Designing a nanobody against a RelE/ParE family toxin

The target is a type II toxin-antitoxin system RelE/ParE family toxin from Gammaproteobacteria, possibly one domain of it: MANYPLRFQSRAEKDLAGLPRKDQIHIIKGITALQNNLFGDIKKLKSTHPEYRLRVGDYRILFEIVDSIIIIHRVGHRREIYR

The starting nanobody, numbered sequentially along its chain, is: QVQLVESGGGSVQAGGSLRLSCAASGYVFELQRIAWFRQAPGKGDERVAVIEPINSFTNYADSVKGRFTISQDNAKNTVYLQMNSLKPEDTALYYCASGRFGSSARRFRNWGQGTQVTVSS

A model of the two together, with the target as the first chain:
Amino acid sequence: MANYPLRFQSRAEKDLAGLPRKDQIHIIKGITALQNNLFGDIKKLKSTHPEYRLRVGDYRILFEIVDSIIIIHRVGHRREIYR
Amino acid sequence: QVQLVESGGGSVQAGGSLRLSCAASGYVFELQRIAWFRQAPGKGDERVAVIEPINSFTNYADSVKGRFTISQDNAKNTVYLQMNSLKPEDTALYYCASGRFGSSARRFRNWGQGTQVTVSS
Repeated sequence: MANYPLRFQSRAEKDLAGLPRKDQIHIIKGITALQNNLFGDIKKLKSTHPEYRLRVGDYRILFEIVDSIIIIHRVGHRREIYR
Repeated sequence: QVQLVESGGGSVQAGGSLRLSCAASGYVFELQRIAWFRQAPGKGDERVAVIEPINSFTNYADSVKGRFTISQDNAKNTVYLQMNSLKPEDTALYYCASGRFGSSARRFRNWGQGTQVTVSS
């Protein structure tokens, strides 16, 4: 049973703080699920850093894994995060 | 800026109960590490209980274990301290503080003004 520690970049915390409260709760639930053997709708992005994307509803969470630590870089709406 | 406002203090006879509230605003509640401290007259500060919502972690001072319970309501951005079986030695100014979860220093950067609890025999 793998349990990955979480870290949030300051930008990711700021991203979350700007979202409606219901969306913050939903996104955080999805992020905490990553801690359990990387559970979630994950995609590896080509030629990008951070290289992983988690999908939670209309939101995308950009992250990397370094030394078994999940580092959350960005949180954004699907219409905005890829442009 | 995180703002913390305590409430629920008051006077109660020994053996009684009180529930304190710590309302947080201005930041993502789940990313906080929130603690209750107390300062009795003539004594230093004592960390009574701590909660990290995102990790479902709680911890208590030995002096209050089994009597006090810290909990959270994420919808209300509020942390509670349920205090049962109160003793005169629990008389203190109770205040909450917040810091960043996962910090190795376990520092608290934001402090509330406090709410007074008085337990009479």

All structures and effects here are computed predictions, and none has been confirmed by experiment.

1. What does F101W, in the nanobody's CDR3, do to the starting design? Prediction: The replacement is deleterious. F101 rests against the target's strand residues L6 and F8, whereas the tryptophan variant has no reliable binding pose. The larger ring may not fit there. The starting sequence remains the working design.

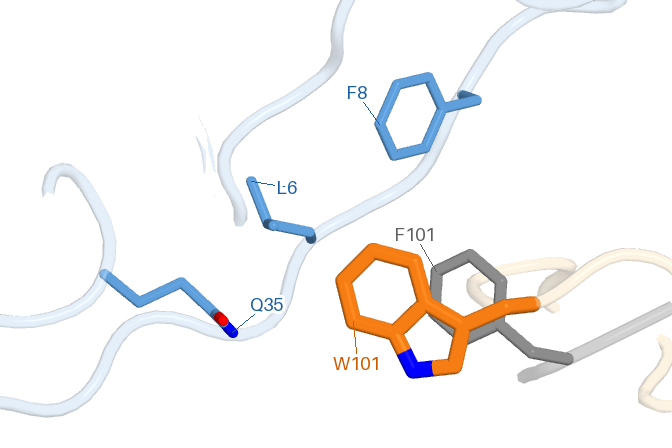
F101W beside target L6, F8 and Q35, with the old side chain gray, the new one orange and target residues blue. Dashes in these pictures mark polar contacts in a single prediction; the text goes by what most predictions agree on, which may be fewer bonds.

2. How does F29N/I54R, spanning CDR1 and CDR2, fare? Prediction: The pair is deleterious and is dropped. F29 only grazes target R21, but I54 lies against target L6, F8, I28 and T32. The variant cannot be placed with confidence. A charge in that largely nonpolar patch is a plausible cause, though F29N may contribute.

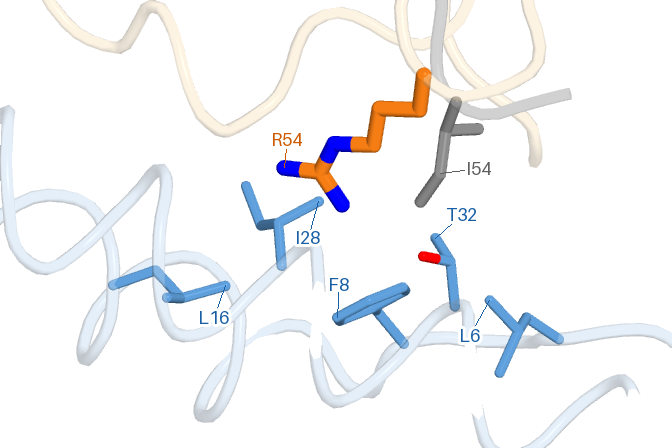
I54R laid onto the earlier design's pose, with target L6, F8, L16, I28 and T32.

3. What follows from F101H/S104P in CDR3? Prediction: The variant is beneficial and becomes the working design. H101 keeps a ring against target F8, trades target L6 for E13, and hydrogen-bonds to the F8 backbone, which phenylalanine's side chain cannot do. Binder N55 gains a hydrogen bond to the target's L6 backbone. Position 104 makes no steady contact before or after, but proline could stiffen the loop, so the credit cannot be divided.

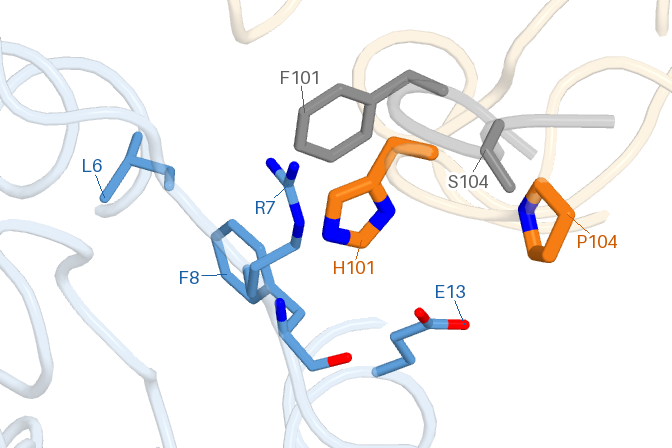
F101H/S104P with target L6, R7, F8 and E13.

4. What happens with E30M/L31I in CDR1 plus G102W in CDR3? Prediction: Together they are beneficial, and all are carried forward. M30 gives up a salt bridge to target R21 but stays against target I28. Binder I31 keeps leucine's contacts with target F8 and E13 and adds I28. W102 covers target R7 and F8, where glycine only brushed R7. Binder Q32 gains a hydrogen bond to target E13, and framework N74 and N77 settle against target I25 and R21. Added packing may outweigh the lost salt bridge and hydrogen bonds lost by binder N55 and R100.

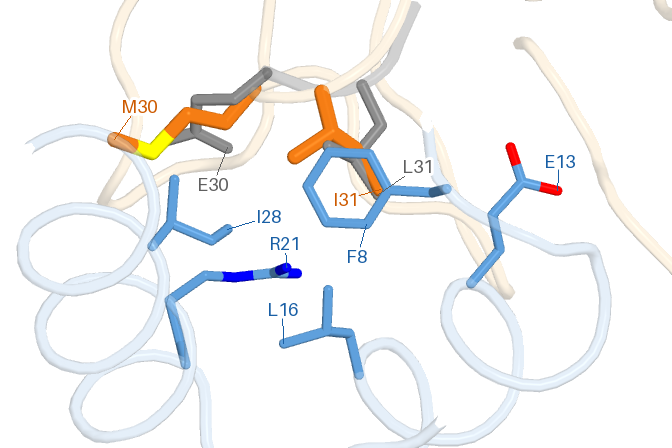
L31I/E30M with target F8, E13, L16, R21 and I28.

5. What is the effect of V28Y/W102D, in CDR1 and CDR3? Prediction: It is strongly deleterious, so the working design stands. V28 sits against the target's helical L16 and A17, and W102 against target R7 and F8. No dependable pose remains. Crowding at 28 or loss of the broad ring at 102 could be responsible.

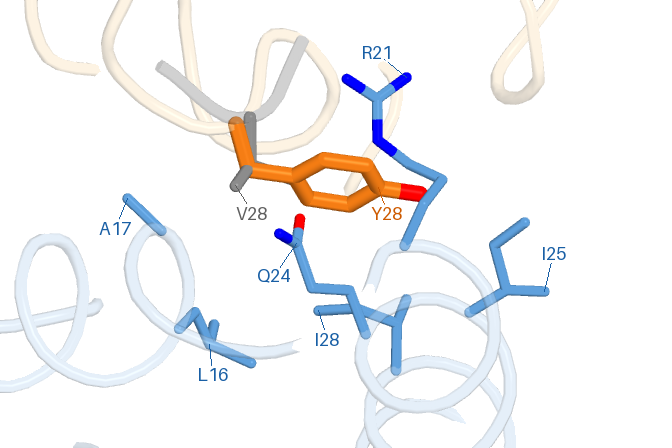
V28Y with target L16, A17, R21, Q24, I25 and I28.

6. How about G26A/I31Y in CDR1 with R109K in CDR3? Prediction: This set is strongly deleterious and is discarded. In the working design, G26 skims target A17, binder I31 fits against target F8, E13 and I28, and R109 forms a salt bridge with E13. The variant's placement is uncertain. Lysine preserves the charge, so tyrosine's bulk is a reasonable but untested suspect.

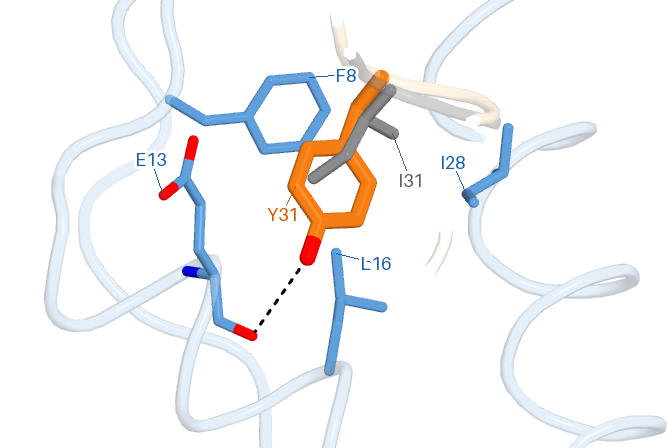
I31Y with target F8, E13, L16 and I28.

7. What does I31V/R109S do at two of the same positions? Prediction: The pair is strongly deleterious and is not kept. Valine shortens the side chain facing target F8, and serine cannot form a salt bridge with target E13. With no trustworthy pose, either loss may matter.

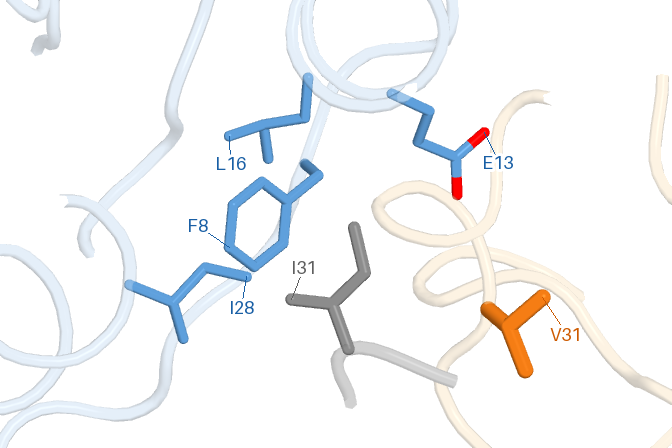
I31V laid onto the earlier design's pose, with target F8, E13, L16 and I28.

8. How does V28F/R100L, in CDR1 and CDR3, compare? Prediction: It is strongly deleterious, leaving the working design unchanged. R100 hydrogen-bonds to target S10 and pairs with E13, and leucine's side chain can do neither. Phenylalanine also adds bulk where valine meets target L16 and A17. No convincing pose emerges to separate these explanations.

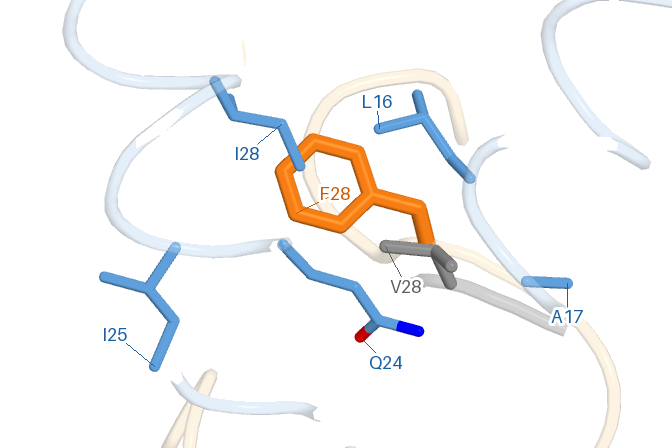
V28F laid onto the earlier design's pose, with target L16, A17, Q24, I25 and I28.

9. What comes of Y27V alone, in CDR1? Prediction: The replacement is beneficial and joins the working design. Y27 hardly reaches target A17, and valine makes no steady contact, so the effect is probably indirect. Binder I54 shifts from target L6 to I28, R100 packs against target E13, and the backbone of binder A75 hydrogen-bonds to target R21. Binder Q32 loses its bond to E13.

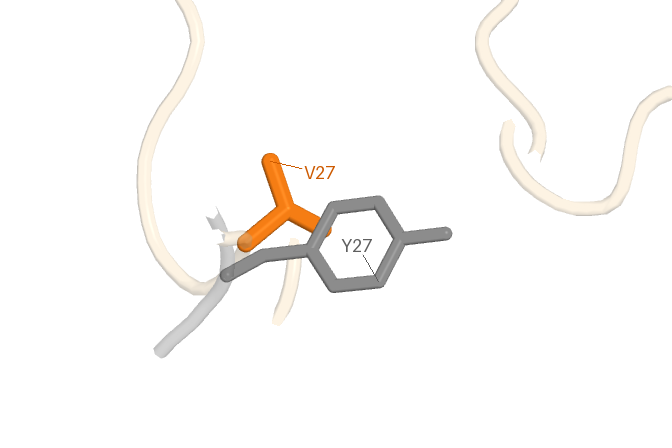
Y27V, with no target residue close enough to be drawn.

10. What about I54W/W102D, in CDR2 and CDR3? Prediction: The combination is strongly deleterious and is set aside. I54 touches target I28 and T32, while W102 spreads over target R7, F8 and E13. The variant finds no reliable pose. Tryptophan may be too large at 54, and aspartate at 102 both removes packing and brings negative charge near E13.

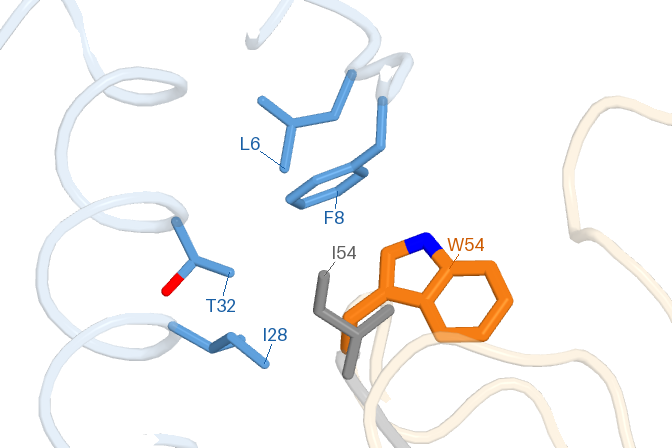
I54W laid onto the earlier design's pose, with target L6, F8, I28 and T32.

11. What results from I54M in CDR2 with R100G/H101R in CDR3? Prediction: The trio is strongly deleterious and is not adopted. It alters the contact with target I28 and T32, removes the side chain paired with target E13, and replaces a ring lying on target F8. The pose becomes uncertain, and no single replacement can be blamed.

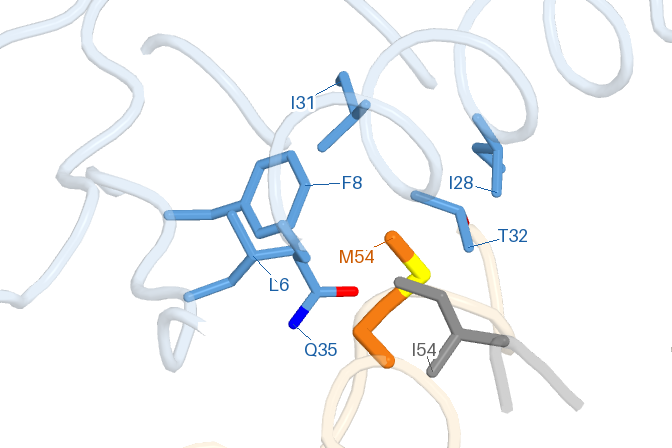
I54M with target L6, F8, I28, I31, T32 and Q35.

12. How does R100Y/W102Q in CDR3 perform? Prediction: It is strongly deleterious, and the working design stays. Y100 touches target S10 and E13 and hydrogen-bonds to S10, but the salt bridge is gone. Q102 keeps only target R7, losing F8 and E13. The new hydrogen bonds, including one from binder Q32 to E13, apparently cannot replace the charge pair and aromatic packing.

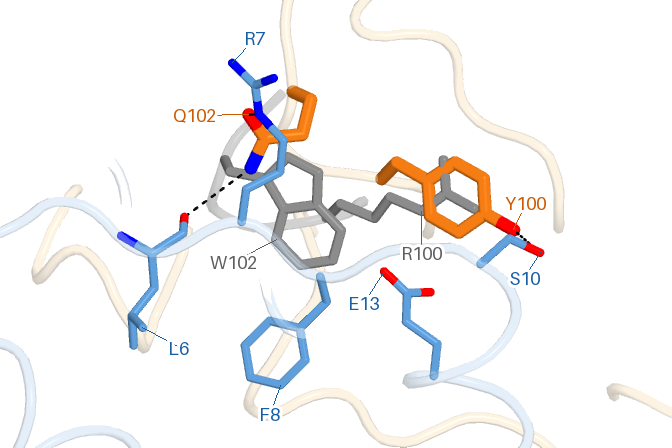
R100Y/W102Q with target L6, R7, F8, S10 and E13.

13. What does I31V/H101E, in CDR1 and CDR3, do? Prediction: The variant is deleterious and is passed over. V31 still meets target F8, exchanging E13 for L16 and I28. E101 leaves F8 and only grazes target S10, and binder W102 loses F8 too. Reduced cover of that ring may explain the decline, though valine is not cleared.

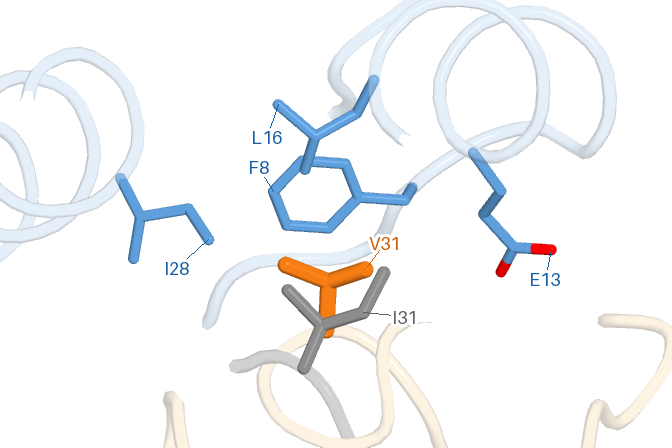
I31V with target F8, E13, L16 and I28.

14. What is expected of I31T/R100Q, in the same two loops? Prediction: The pair is strongly deleterious and is dropped. Threonine puts a hydroxyl where isoleucine meets target F8 and E13, and glutamine removes the charge paired with E13. Either could account for the lack of a credible pose.

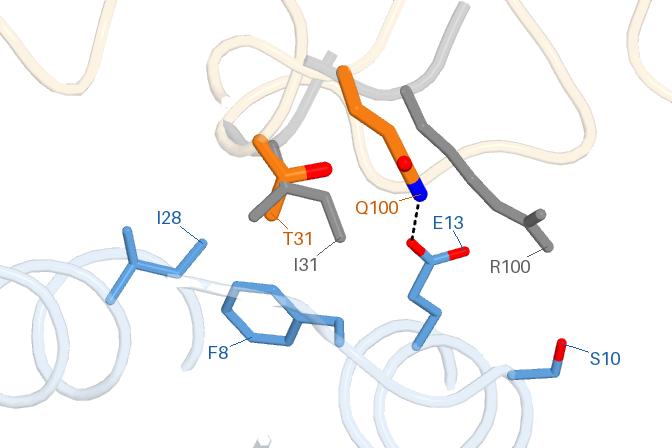
I31T/R100Q with target F8, S10, E13 and I28.

15. What does V28Y do by itself? Prediction: Alone, it is strongly deleterious and is not retained. Tyrosine keeps target L16 but leaves A17 for Q24 and I28, while binder R100 and W102 stop packing against target E13. The ring seems to disturb the fit beyond CDR1, and may have contributed to the result of variant 5.

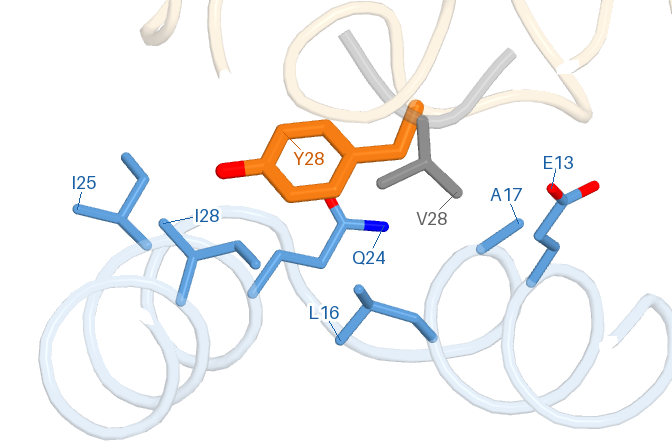
V28Y with target E13, L16, A17, Q24, I25 and I28.

16. How does A105P in CDR3 affect the design? Prediction: It is neutral, and the working design keeps alanine. Neither residue contacts the target steadily, and the loop appears to tolerate proline here.

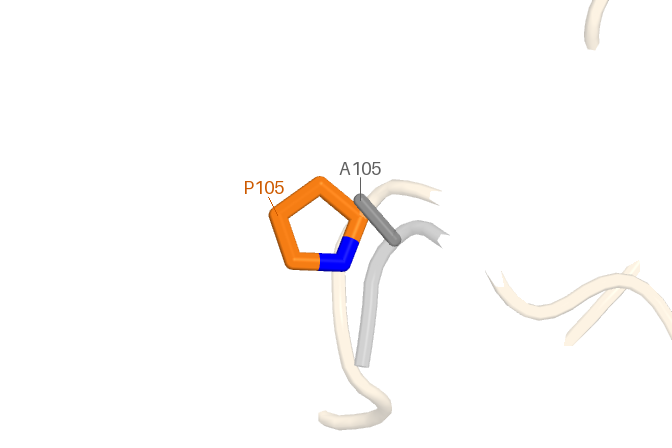
A105P, with no target residue close enough to be drawn.

17. What happens with V28L in CDR1? Prediction: The replacement is strongly deleterious, so valine stays. Leucine retains target L16 and A17 and adds E13. Binder V27 gains target Q24, and I54 gains target L6 and a backbone hydrogen bond with Q35. However, I54 loses target I28 and W102 loses E13. These exchanges do not clearly explain so large a drop, but together with tyrosine and phenylalanine, leucine suggests that position 28 has little spare room.

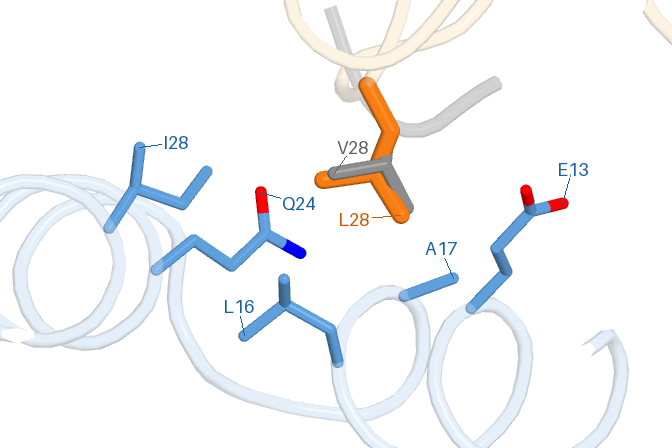
V28L with target E13, L16, A17, Q24 and I28.

18. What does F108Y in CDR3 bring? Prediction: The replacement is beneficial and is kept. Neither ring makes steady target contact. Binder V28 gains target Q24, while binder I31 loses target E13, I54 loses target I28, and A75 loses its bond to target R21. The contacts do not explain the gain.

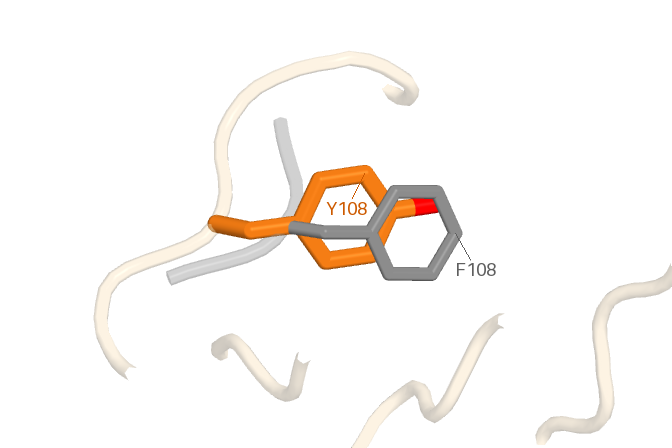
F108Y, with no target residue close enough to be drawn.

The best design carries Y27V/E30M/L31I/F101H/G102W/S104P/F108Y. It has a confidently modelled interface and is predicted to be far better than the start.

Its sequence is: QVQLVESGGGSVQAGGSLRLSCAASGVVFMIQRIAWFRQAPGKGDERVAVIEPINSFTNYADSVKGRFTISQDNAKNTVYLQMNSLKPEDTALYYCASGRHWSPARRYRNWGQGTQVTVSS

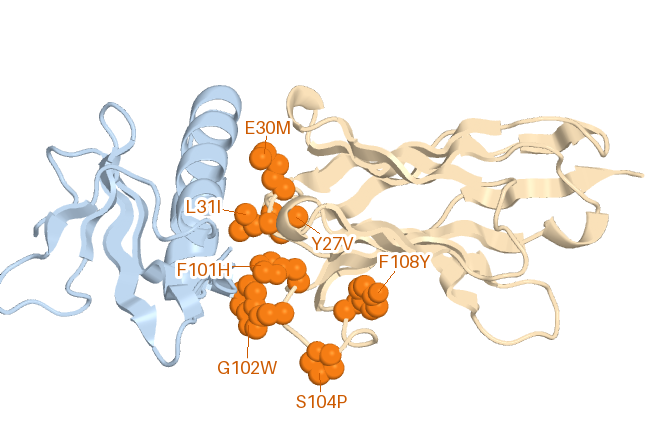
The final complex, with the target pale blue, the binder pale orange and side chains that differ from the start as orange spheres.

The predictions favor a binder that spans the target's strand at L6 to F8 and the neighboring helices. On the helices, they favor compact valine at binder position 28 against target L16, A17 and Q24, and methionine at 30 against target I25 and I28. Framework N74 and N77 rest on target I25 and R21. Binder isoleucines bridge helix and strand, with 31 on target F8 and I28, and 54 on target L6, F8 and T32.

In CDR3, they favor arginine at 100 to engage target S10 and E13, histidine at 101 to hydrogen-bond with the strand's backbone (at L6 in the final model), and tryptophan at 102 to cover target R7 and F8. Valine at 27 and tyrosine at 108 help without steady target contact.

The clearest things to avoid are larger side chains at 28 and tryptophan in place of a smaller ring at 101. The predictions also disfavor replacing R100, R109 or W102, moving away from isoleucine at 31 or 54, and placing a charge at 101, although those changes were tried only in combinations.